# Reshaping an antibody against a halobacterial output domain

The surface this antibody covered was largely helical and acidic, with exposed aromatic side chains among the carboxylates and a few basic residues to one side. It belongs to a halobacterial output domain-containing protein from unclassified Halobacteriales.

Target sequence: MASDDPLDDLYADDTPYDRERLVDTVGEFVQVDPDTGEPVQMAAFFDLDPKSQAVALLLYRQVAVELGEIAEDDVAVDALWVDKHSDGEEFEIIDHLYDFEFTTDSDGTMGFYVPRNRIVTALDYLERRA

Starting antibody Fv: VH: QVQLVQSGAEVKKPGSSVKVSCKASGYTFTDDLSHWVRQAPGQGLEWIGYIDPFDGITEYNQNFKDKATITADESTNTAYMELSSLRSEDTAFYFCARGTILLSYWGQGTTVTVSS VL: DIQLTQSPSSLSASVGDRVTMSCKSSQSLLNDPKGVVPLAWYQQKPGKAPKLLIYWNSNLVSGVPSRFSGSGSGTDFTLTISSLQPEDIATYYCHQSKSGHTFGGGTKLEIK

This is the structural model for those sequences.
Amino acid sequence: MASDDPLDDLYADDTPYDRERLVDTVGEFVQVDPDTGEPVQMAAFFDLDPKSQAVALLLYRQVAVELGEIAEDDVAVDALWVDKHSDGEEFEIIDHLYDFEFTTDSDGTMGFYVPRNRIVTALDYLERRA
Amino acid sequence: QVQLVQSGAEVKKPGSSVKVSCKASGYTFTDDLSHWVRQAPGQGLEWIGYIDPFDGITEYNQNFKDKATITADESTNTAYMELSSLRSEDTAFYFCARGTILLSYWGQGTTVTVSS
Amino acid sequence: DIQLTQSPSSLSASVGDRVTMSCKSSQSLLNDPKGVVPLAWYQQKPGKAPKLLIYWNSNLVSGVPSRFSGSGSGTDFTLTISSLQPEDIATYYCHQSKSGHTFGGGTKLEIK
């Protein structure tokens, strides 16, 4: 399906992230519930280790923002939310969210997200470990 | 369940070396750092260093960079720490631990005794 | 290098007492790039490996009794046990991860 998303027009620089790559890579593991906007973990998601599960969920948040299911200001998630949707343990997830080079905190609220300029790095991580 | 199982106690002579192993299970070994921590008898904890098993990158406490060598074997999910040129003050418990900034899972400890 | 100084080195208290112990950092632990306070507390019982109690200064690990709390900021941090229990006999270590990893010298807690 050819992209007609106006967001592609905003990324008219030399290194925009690839929307098809984002959808293809994330969609293997996490899809969006069309009724609720909540994550739907695919079978392949549960074959990922918990660290990679966290990355898939963070990237799902960005997909949901791009789809208009989540407001951009609500993109960040905390360890409790990640724990709820994955196999990891709370402090393990906290440690991972802190350590990722492609995550940033949301105003010191202990919520983390992948900024648009780091989506490629997060995709590289997920694809390399999947 | 995450487990870190370390090799058994070692008794060594001064000037020799020792290699302690730490076998990981219950998680993807390459997803997190493997740390080593020393505790001399009756003393506090002292961080030695870590390895990232994914790419082999290490970081050492400066006090240990000429003493310890940390390696990992991802095919066996095992981290190793080798101590060289052993001296009596190297007598200690040595722990492996999993984590990045939080050392959340610990091995049972390995006693290394250096005596003539 | 960031040094952590714990005091007192040894502490004796009765069951039910409120116990406090101090951890002082040689450098401020503010302005972490990820907005956390990279200070943790570990409990080590005799003959056992350390166990993480508190992360990022004030957050209890799941399953840790609520009588434990962490507080402080900048360079001065405190671990508090609101009502000491017999099973709390241990040595307590603070730990920083802002720059490398450093443990404090520990506070050994005993029952009178």

All structures and binding effects described here were predicted by a model, and none was measured in an experiment. Residues are numbered sequentially along each chain, without a standard antibody scheme.

At the start, heavy-chain CDR-H3 lay against target Phe91, Asp95, Tyr98 and Asp99, while CDR-H1 and CDR-H2 reached target Asp49, Lys51, Arg128 and Arg129. The light chain gathered around target Ile94 and Tyr98. Each variant was made from the best design so far, called the working design, and compared with it.

## Heavy-chain T30R and light-chain D32Y/Y55W

Heavy-chain Thr30 made a backbone hydrogen bond to target Arg129. Light-chain Asp32 hydrogen-bonded to target Tyr98, and light-chain Tyr55 rested on target Ile94. With all three enlarged, the model judged binding less likely, and the variant was dropped. It could not be placed reliably, so no contact or single substitution explained the loss.

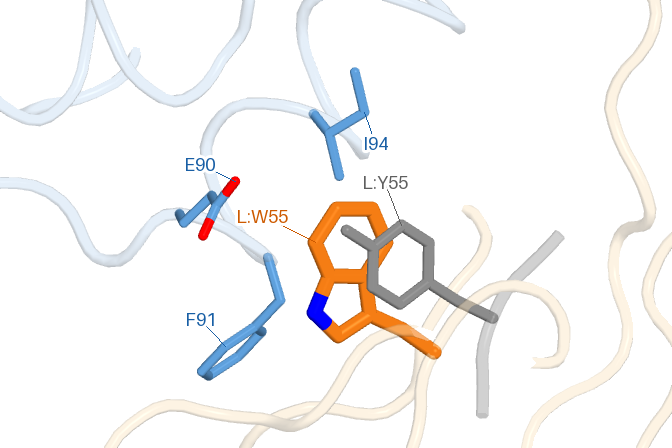
Light-chain Y55W near target Glu90, Phe91 and Ile94, with the old side chain gray, the new one orange and target residues blue. Here and below, any dashes link polar atoms that lie close in one sampled model; the discussion ignores those that don't recur across predictions.

## Light-chain V36I

Light-chain Val36 leaned against target Tyr98. Adding one carbon made the antibody less likely to bind, by the model, so valine stayed. The variant's position on the target was uncertain, and a shortage of room beside the ring is only a possible explanation.

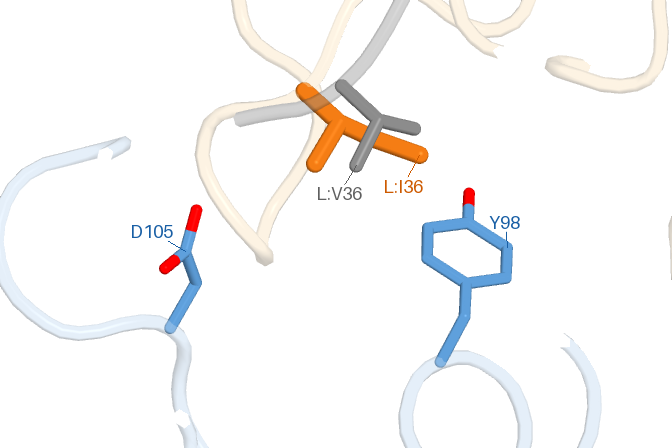
Light-chain V36I with target Tyr98 and Asp105.

## Heavy-chain D31S and light-chain G35H

Heavy-chain Asp31 formed a salt bridge with target Arg129 and touched target Lys51, but also sat against the like charge of target Asp49. Light-chain Gly35 only grazed target Asp105. The predicted chance of binding rose, and this variant became the working design.

Ser31 kept the contact with Asp49 while giving up the salt bridge, and His35 hydrogen-bonded to Asp105. Relief of repulsion, the added bond or both could have been responsible.

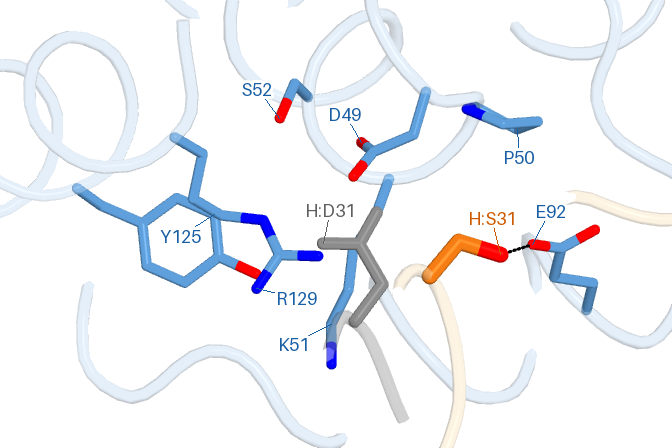
Heavy-chain D31S among target Asp49, Lys51 and Arg129.

## Heavy-chain G99E/Y105N and light-chain Y55F

Heavy-chain Gly99 brushed target Asp95, heavy-chain Tyr105 hydrogen-bonded to target Glu89, and light-chain Tyr55 contacted target Phe91 and Ile94. This combination was far less likely to bind in the model and was discarded. No dependable complex emerged. A glutamate beside Asp95 could have brought crowding and repulsion, but it was not tested alone.

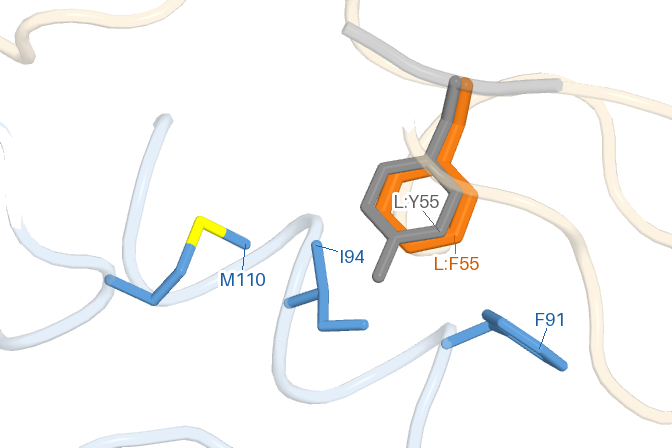
Light-chain Y55F, laid onto the earlier design's pose, with target Phe91, Ile94 and Met110.

## Heavy-chain F54Y/T100H and light-chain H35R

Heavy-chain Phe54 lay against target Arg128 and Arg129. Heavy-chain Thr100 touched target Asp99 and bonded through its backbone to target Asp95, while light-chain His35 held target Asp105. Binding became much less likely by prediction, and the working design stood. The model found no convincing placement, leaving the cause unresolved.

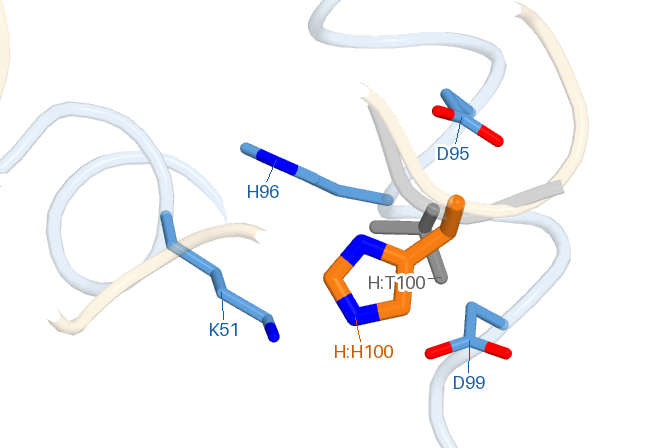
Heavy-chain T100H with target Lys51, Asp95, His96 and Asp99.

## Heavy-chain T100H and light-chain K34V

The same replacement of heavy-chain Thr100 was paired with one at light-chain Lys34, which hydrogen-bonded to the target backbone at Tyr98, Phe100 and Thr103. The model rated the pair less likely to bind, and neither was kept.

The antibody shifted on the target. His100 gained a hydrogen bond to Asp99, but Val34 touched only target Phe102, and light-chain His35 let go of target Asp105. Valine cannot replace lysine's side-chain hydrogen bonds, which may have cost the light chain an anchor.

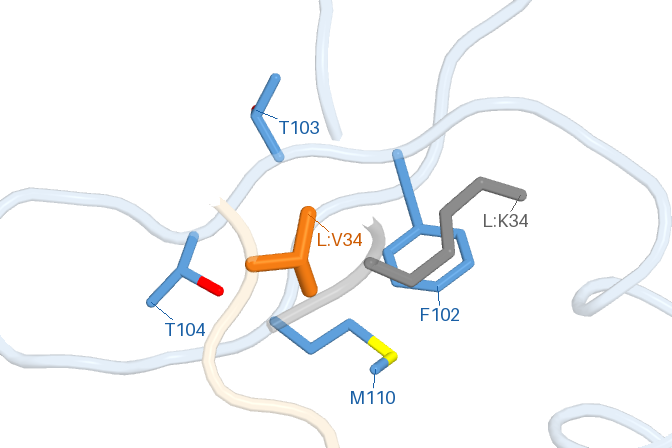
Light-chain K34V near target Phe102, Thr103 and Thr104, with the old binder laid onto the new pose.

## Heavy-chain T30V/S31D

Heavy-chain Thr30 still bonded through its backbone to target Arg129, and Ser31 touched target Asp49. The resulting variant was less likely to bind, by the model, and was set aside.

Val30 scarcely reached Arg129. Asp31 recovered its salt bridge with that arginine and its contacts with target Lys51, along with the like-charge approach to Asp49. Either the lost backbone bond or the renewed repulsion may have outweighed the gains.

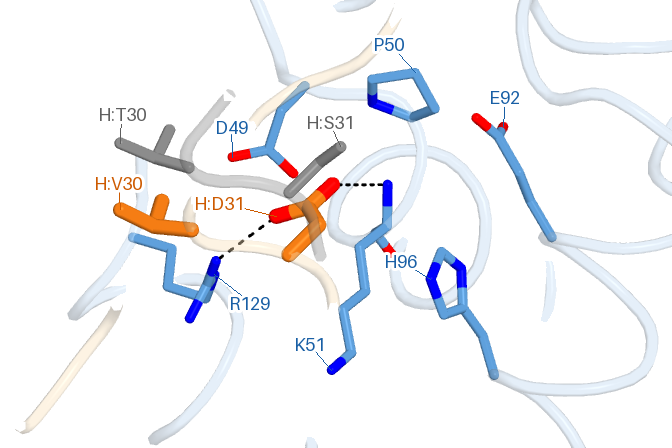
Heavy-chain T30V/S31D near target Asp49, Lys51 and Arg129.

## Heavy-chain T30S/T100F and light-chain Y55R

Heavy-chain Thr30 and Thr100 made backbone bonds to target Arg129 and Asp95, respectively, and light-chain Tyr55 covered target Phe91 and Ile94. Replacing all three lowered the modelled likelihood of binding, so the working design was retained.

The antibody adopted a different pose. Phe100 met target Lys51, Asp99 and Tyr125, Arg55 formed a salt bridge with Asp95, and Ser30 barely reached Arg129. The new contacts apparently did not make up for the arrangement they displaced.

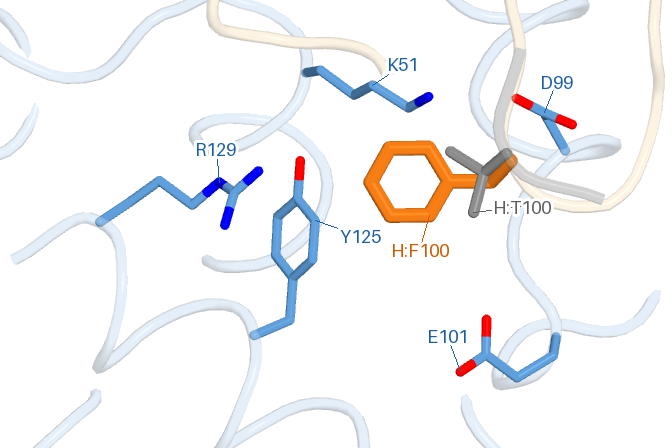
Heavy-chain T100F near target Lys51, Asp99 and Tyr125, with the old binder laid onto the new pose.

## Heavy-chain L102N/Y105N

Heavy-chain Leu102 sat against target Asp95 and bonded to it through the backbone, while heavy-chain Tyr105 hydrogen-bonded to target Glu89. The model found the variant about as likely to bind as before, and it was not adopted.

Asn102 kept the backbone bond, added a side-chain bond to Asp95 and touched target Phe91. Asn105 made no lasting contact. Gains and losses may have cancelled, or neither original side chain was essential.

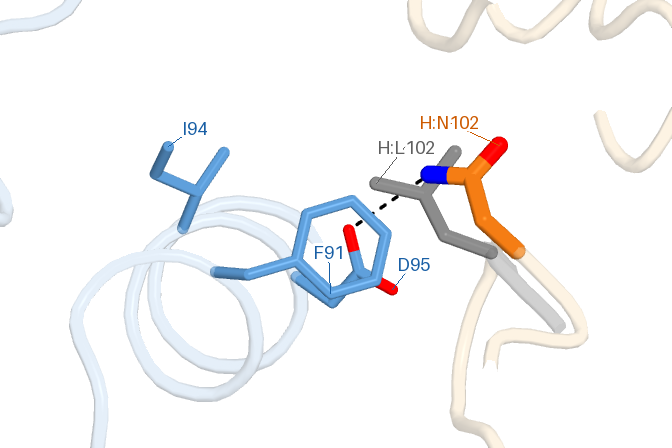
Heavy-chain L102N with target Phe91, Ile94 and Asp95.

## Heavy-chain T100D

Heavy-chain Thr100, in contact with target Asp95 and Asp99, was changed to aspartate alone. By the model, this antibody was more likely to bind, and it became the working design.

Asp100 kept the backbone bond to Asp95, formed a salt bridge with target Lys51 and hydrogen-bonded to target His96. Heavy-chain Asp32 also gained a bond to His96. These partners probably outweighed the two neighboring target carboxylates. Even on an acidic surface, an acid can suit a position with a basic residue in reach.

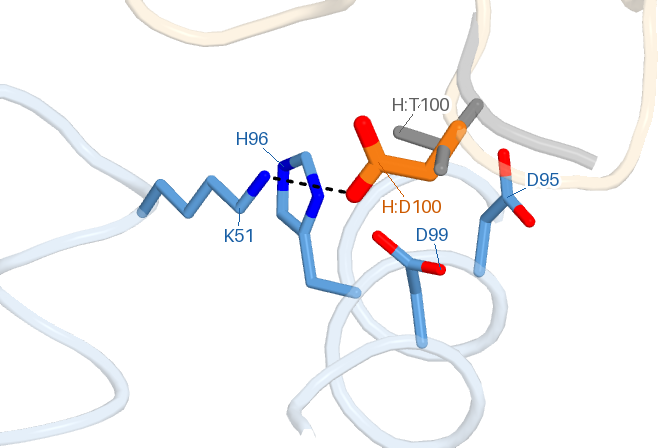
Heavy-chain T100D with target Lys51, Asp95, His96 and Asp99.

## Heavy-chain S31D/F54Y/D100G

In the heavy chain, Ser31 touched target Asp49, Phe54 touched target Arg129, and Asp100 engaged target Lys51 and His96. Changing them together made predicted binding far less likely, and the variant was rejected.

Gly100 preserved only the backbone bond to target Asp95. Asp31 again faced Asp49 while pairing with Arg129, and Tyr54 stayed against that arginine. Removing the useful carboxylate and restoring a questionable one plausibly both contributed.

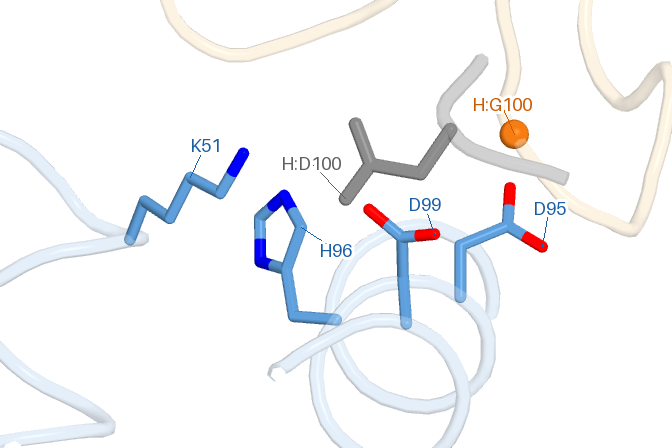
Heavy-chain D100G with target Lys51, Asp95, His96 and Asp99.

## Heavy-chain S104A

Heavy-chain Ser104 rested against target Phe91. Removing its hydroxyl left the computed likelihood of binding essentially unchanged, and serine remained. Ala104 made the same contact, suggesting that the hydroxyl mattered little. Heavy-chain Asp32 lost its bond to target His96 without evident cost.

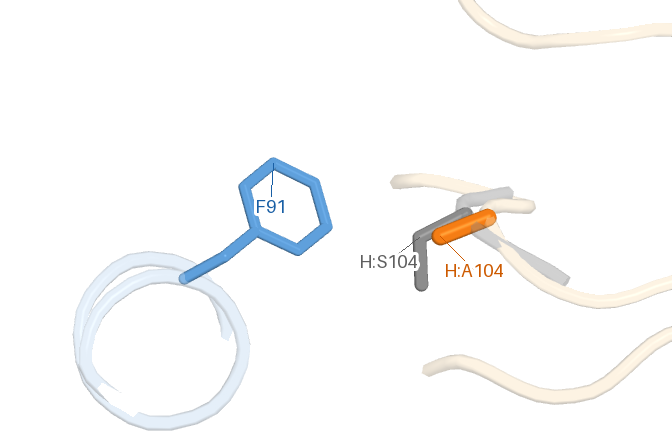
Heavy-chain S104A beside target Phe91.

## Heavy-chain L102Y

Heavy-chain Leu102 now touched both target Phe91 and Asp95, retaining its backbone bond to the latter. With tyrosine there, the model considered binding far less likely, so leucine was kept. No trustworthy pose was available to show why. Since asparagine had been tolerated in a pair, excess bulk was a more plausible cause than polarity.

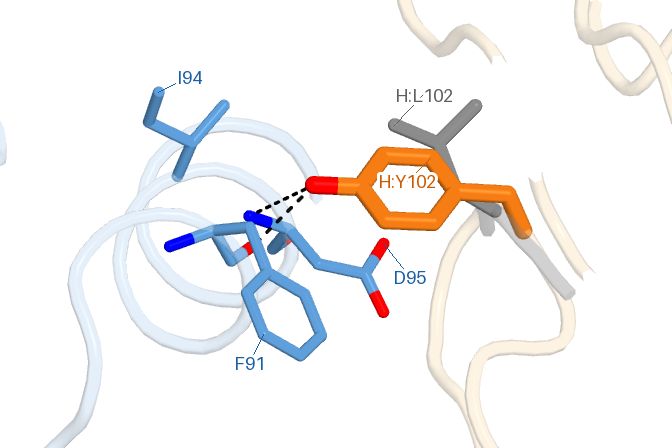
Heavy-chain L102Y with target Phe91, Ile94 and Asp95.

## Heavy-chain I101L and light-chain P33F/N59R

Heavy-chain Ile101 touched target Tyr98 and Asp99 and bonded through its backbone to target Asp95. Light-chain Pro33 and Asn59 only skimmed target Asp105 and Met110, respectively. The variant was more likely to bind, according to the model, and all three substitutions were carried forward.

Leu101 preserved the isoleucine's contacts. Phe33 spread over target Thr103, Thr104, Pro115 and Arg118, with a backbone bond to Thr104, and Arg59 lay against Met110. Light-chain His35 traded target Asp105 for Asp107. Broader light-chain coverage may explain the gain, although no substitution was isolated.

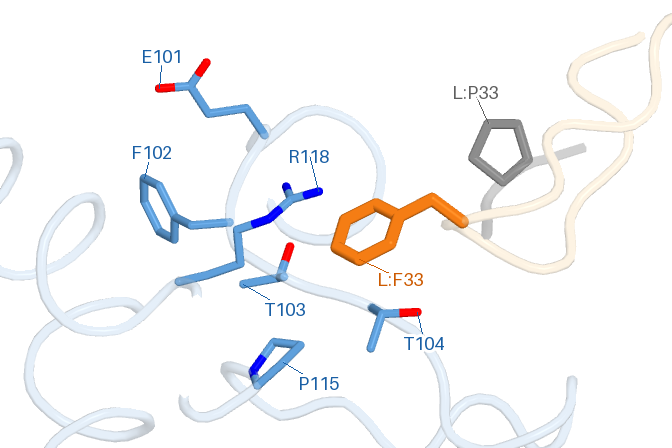
Light-chain P33F with target Thr103, Thr104, Pro115 and Arg118.

## Heavy-chain S31I

Heavy-chain Ser31 lay against target Asp49. Isoleucine in its place reduced the predicted chance of binding and was not retained.

Ile31 contacted target Pro50 and Lys51 instead. Heavy-chain Thr28 lost its contact with Pro50, and heavy-chain Arg98 no longer pressed against target Glu92. The larger, nonpolar side chain may have displaced its neighbors at this polar site.

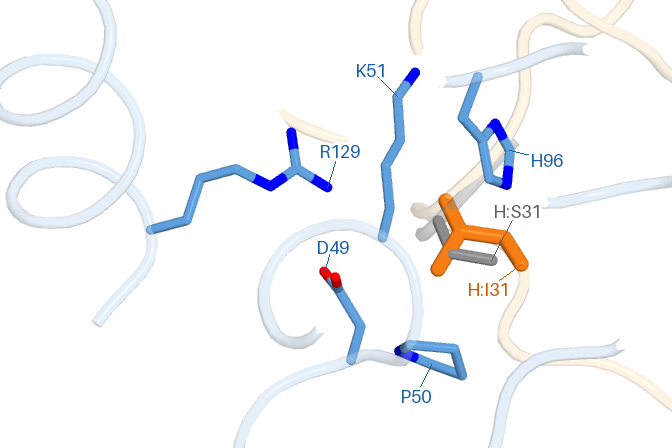
Heavy-chain S31I near target Asp49, Pro50 and Lys51.

## Heavy-chain T28I/S31R

Heavy-chain Thr28 touched target Pro50, and Ser31 touched target Asp49. The model made this pair much less likely to bind, and the working design stayed.

Ile28 hardly met Pro50. Arg31 reached that proline and formed a salt bridge with target Glu92, but heavy-chain Arg98 and Tyr105 each lost a contact with the glutamate. The arginine may have competed with existing partners, though the effect of T28I could not be separated.

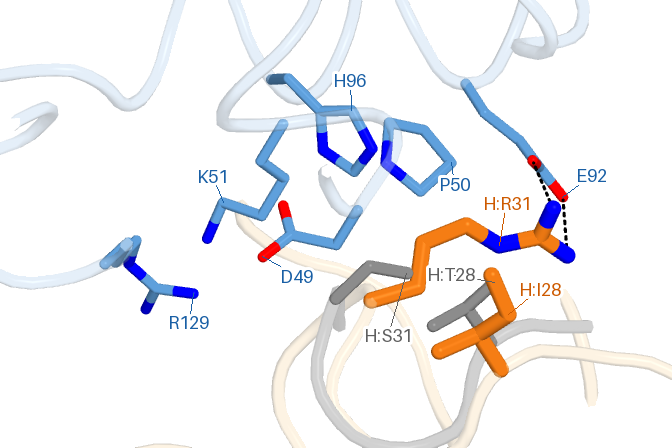
Heavy-chain T28I/S31R near target Asp49, Pro50 and Glu92.

## Heavy-chain F54G

Heavy-chain Phe54 lay across target Arg128 and Arg129. Removing the side chain made the antibody more likely to bind, by the model, and the substitution was kept.

Gly54 barely reached either arginine, but heavy-chain Asp55 came against Arg128. Heavy-chain Thr30 gained a hydrogen bond to target Asp49, and Ser31 gained one to the backbone of target Lys51. Some contacts went, including the salt bridge from heavy-chain Arg98 to target Glu92. Losing the ring, or gaining glycine's flexibility, may have let the neighboring residues settle more favorably.

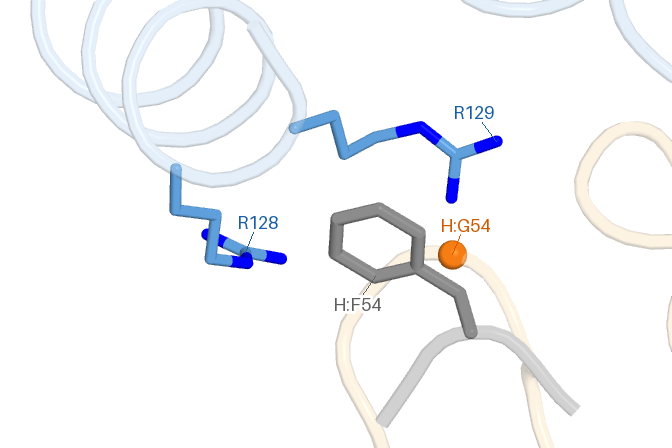
Heavy-chain F54G with target Arg128 and Arg129.

## The final design

The best design overall carried heavy-chain D31S/F54G/T100D/I101L and light-chain P33F/G35H/N59R. The model judged it far more likely to bind than the starting antibody and was confident in its interface.

Final antibody Fv: VH: QVQLVQSGAEVKKPGSSVKVSCKASGYTFTSDLSHWVRQAPGQGLEWIGYIDPGDGITEYNQNFKDKATITADESTNTAYMELSSLRSEDTAFYFCARGDLLLSYWGQGTTVTVSS VL: DIQLTQSPSSLSASVGDRVTMSCKSSQSLLNDFKHVVPLAWYQQKPGKAPKLLIYWNSRLVSGVPSRFSGSGSGTDFTLTISSLQPEDIATYYCHQSKSGHTFGGGTKLEIK

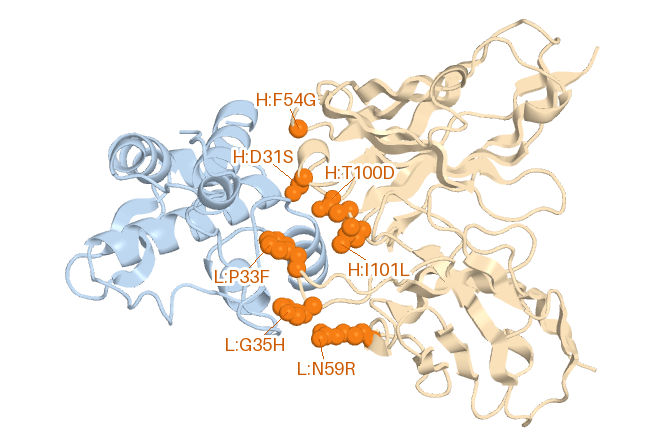
The final complex, with the target pale blue, the binder pale orange and side chains that differ from the start as orange spheres.

## What this target wants from a binder

At the center, the predictions favored backbone hydrogen bonds from heavy-chain positions 100 to 102 to target Asp95. Aspartate suited position 100, where it reached target Lys51 and His96. Leucines at 101 and 102 covered target Tyr98 and Phe91, and a small residue sufficed at 104.

Toward target Asp49, Arg128 and Arg129, the model preferred small heavy-chain residues: threonine at 30, serine at 31 and glycine at 54. In the final complex, heavy-chain Asp52 and Asp55 supplied salt bridges to the two arginines.

In the light chain, the favored design kept Lys34 bonded to the target backbone, Val36 and Trp56 against target Tyr98, and Tyr55 against target Phe91. Phe33, His35 and Arg59 extended the interface to target Thr104, Asp105 and Met110, with their individual value unresolved.

The clearest things to avoid, by prediction, were added bulk at heavy-chain 31 and 102 and at light-chain 36. Variants with an acid at heavy-chain 31 or 99, a ring at heavy-chain 100, or a replacement for light-chain Lys34 or Tyr55 also fared worse, though those substitutions always came with others. A new salt bridge alone was no guarantee of better predicted binding, because what happened to the neighboring contacts appeared to matter too.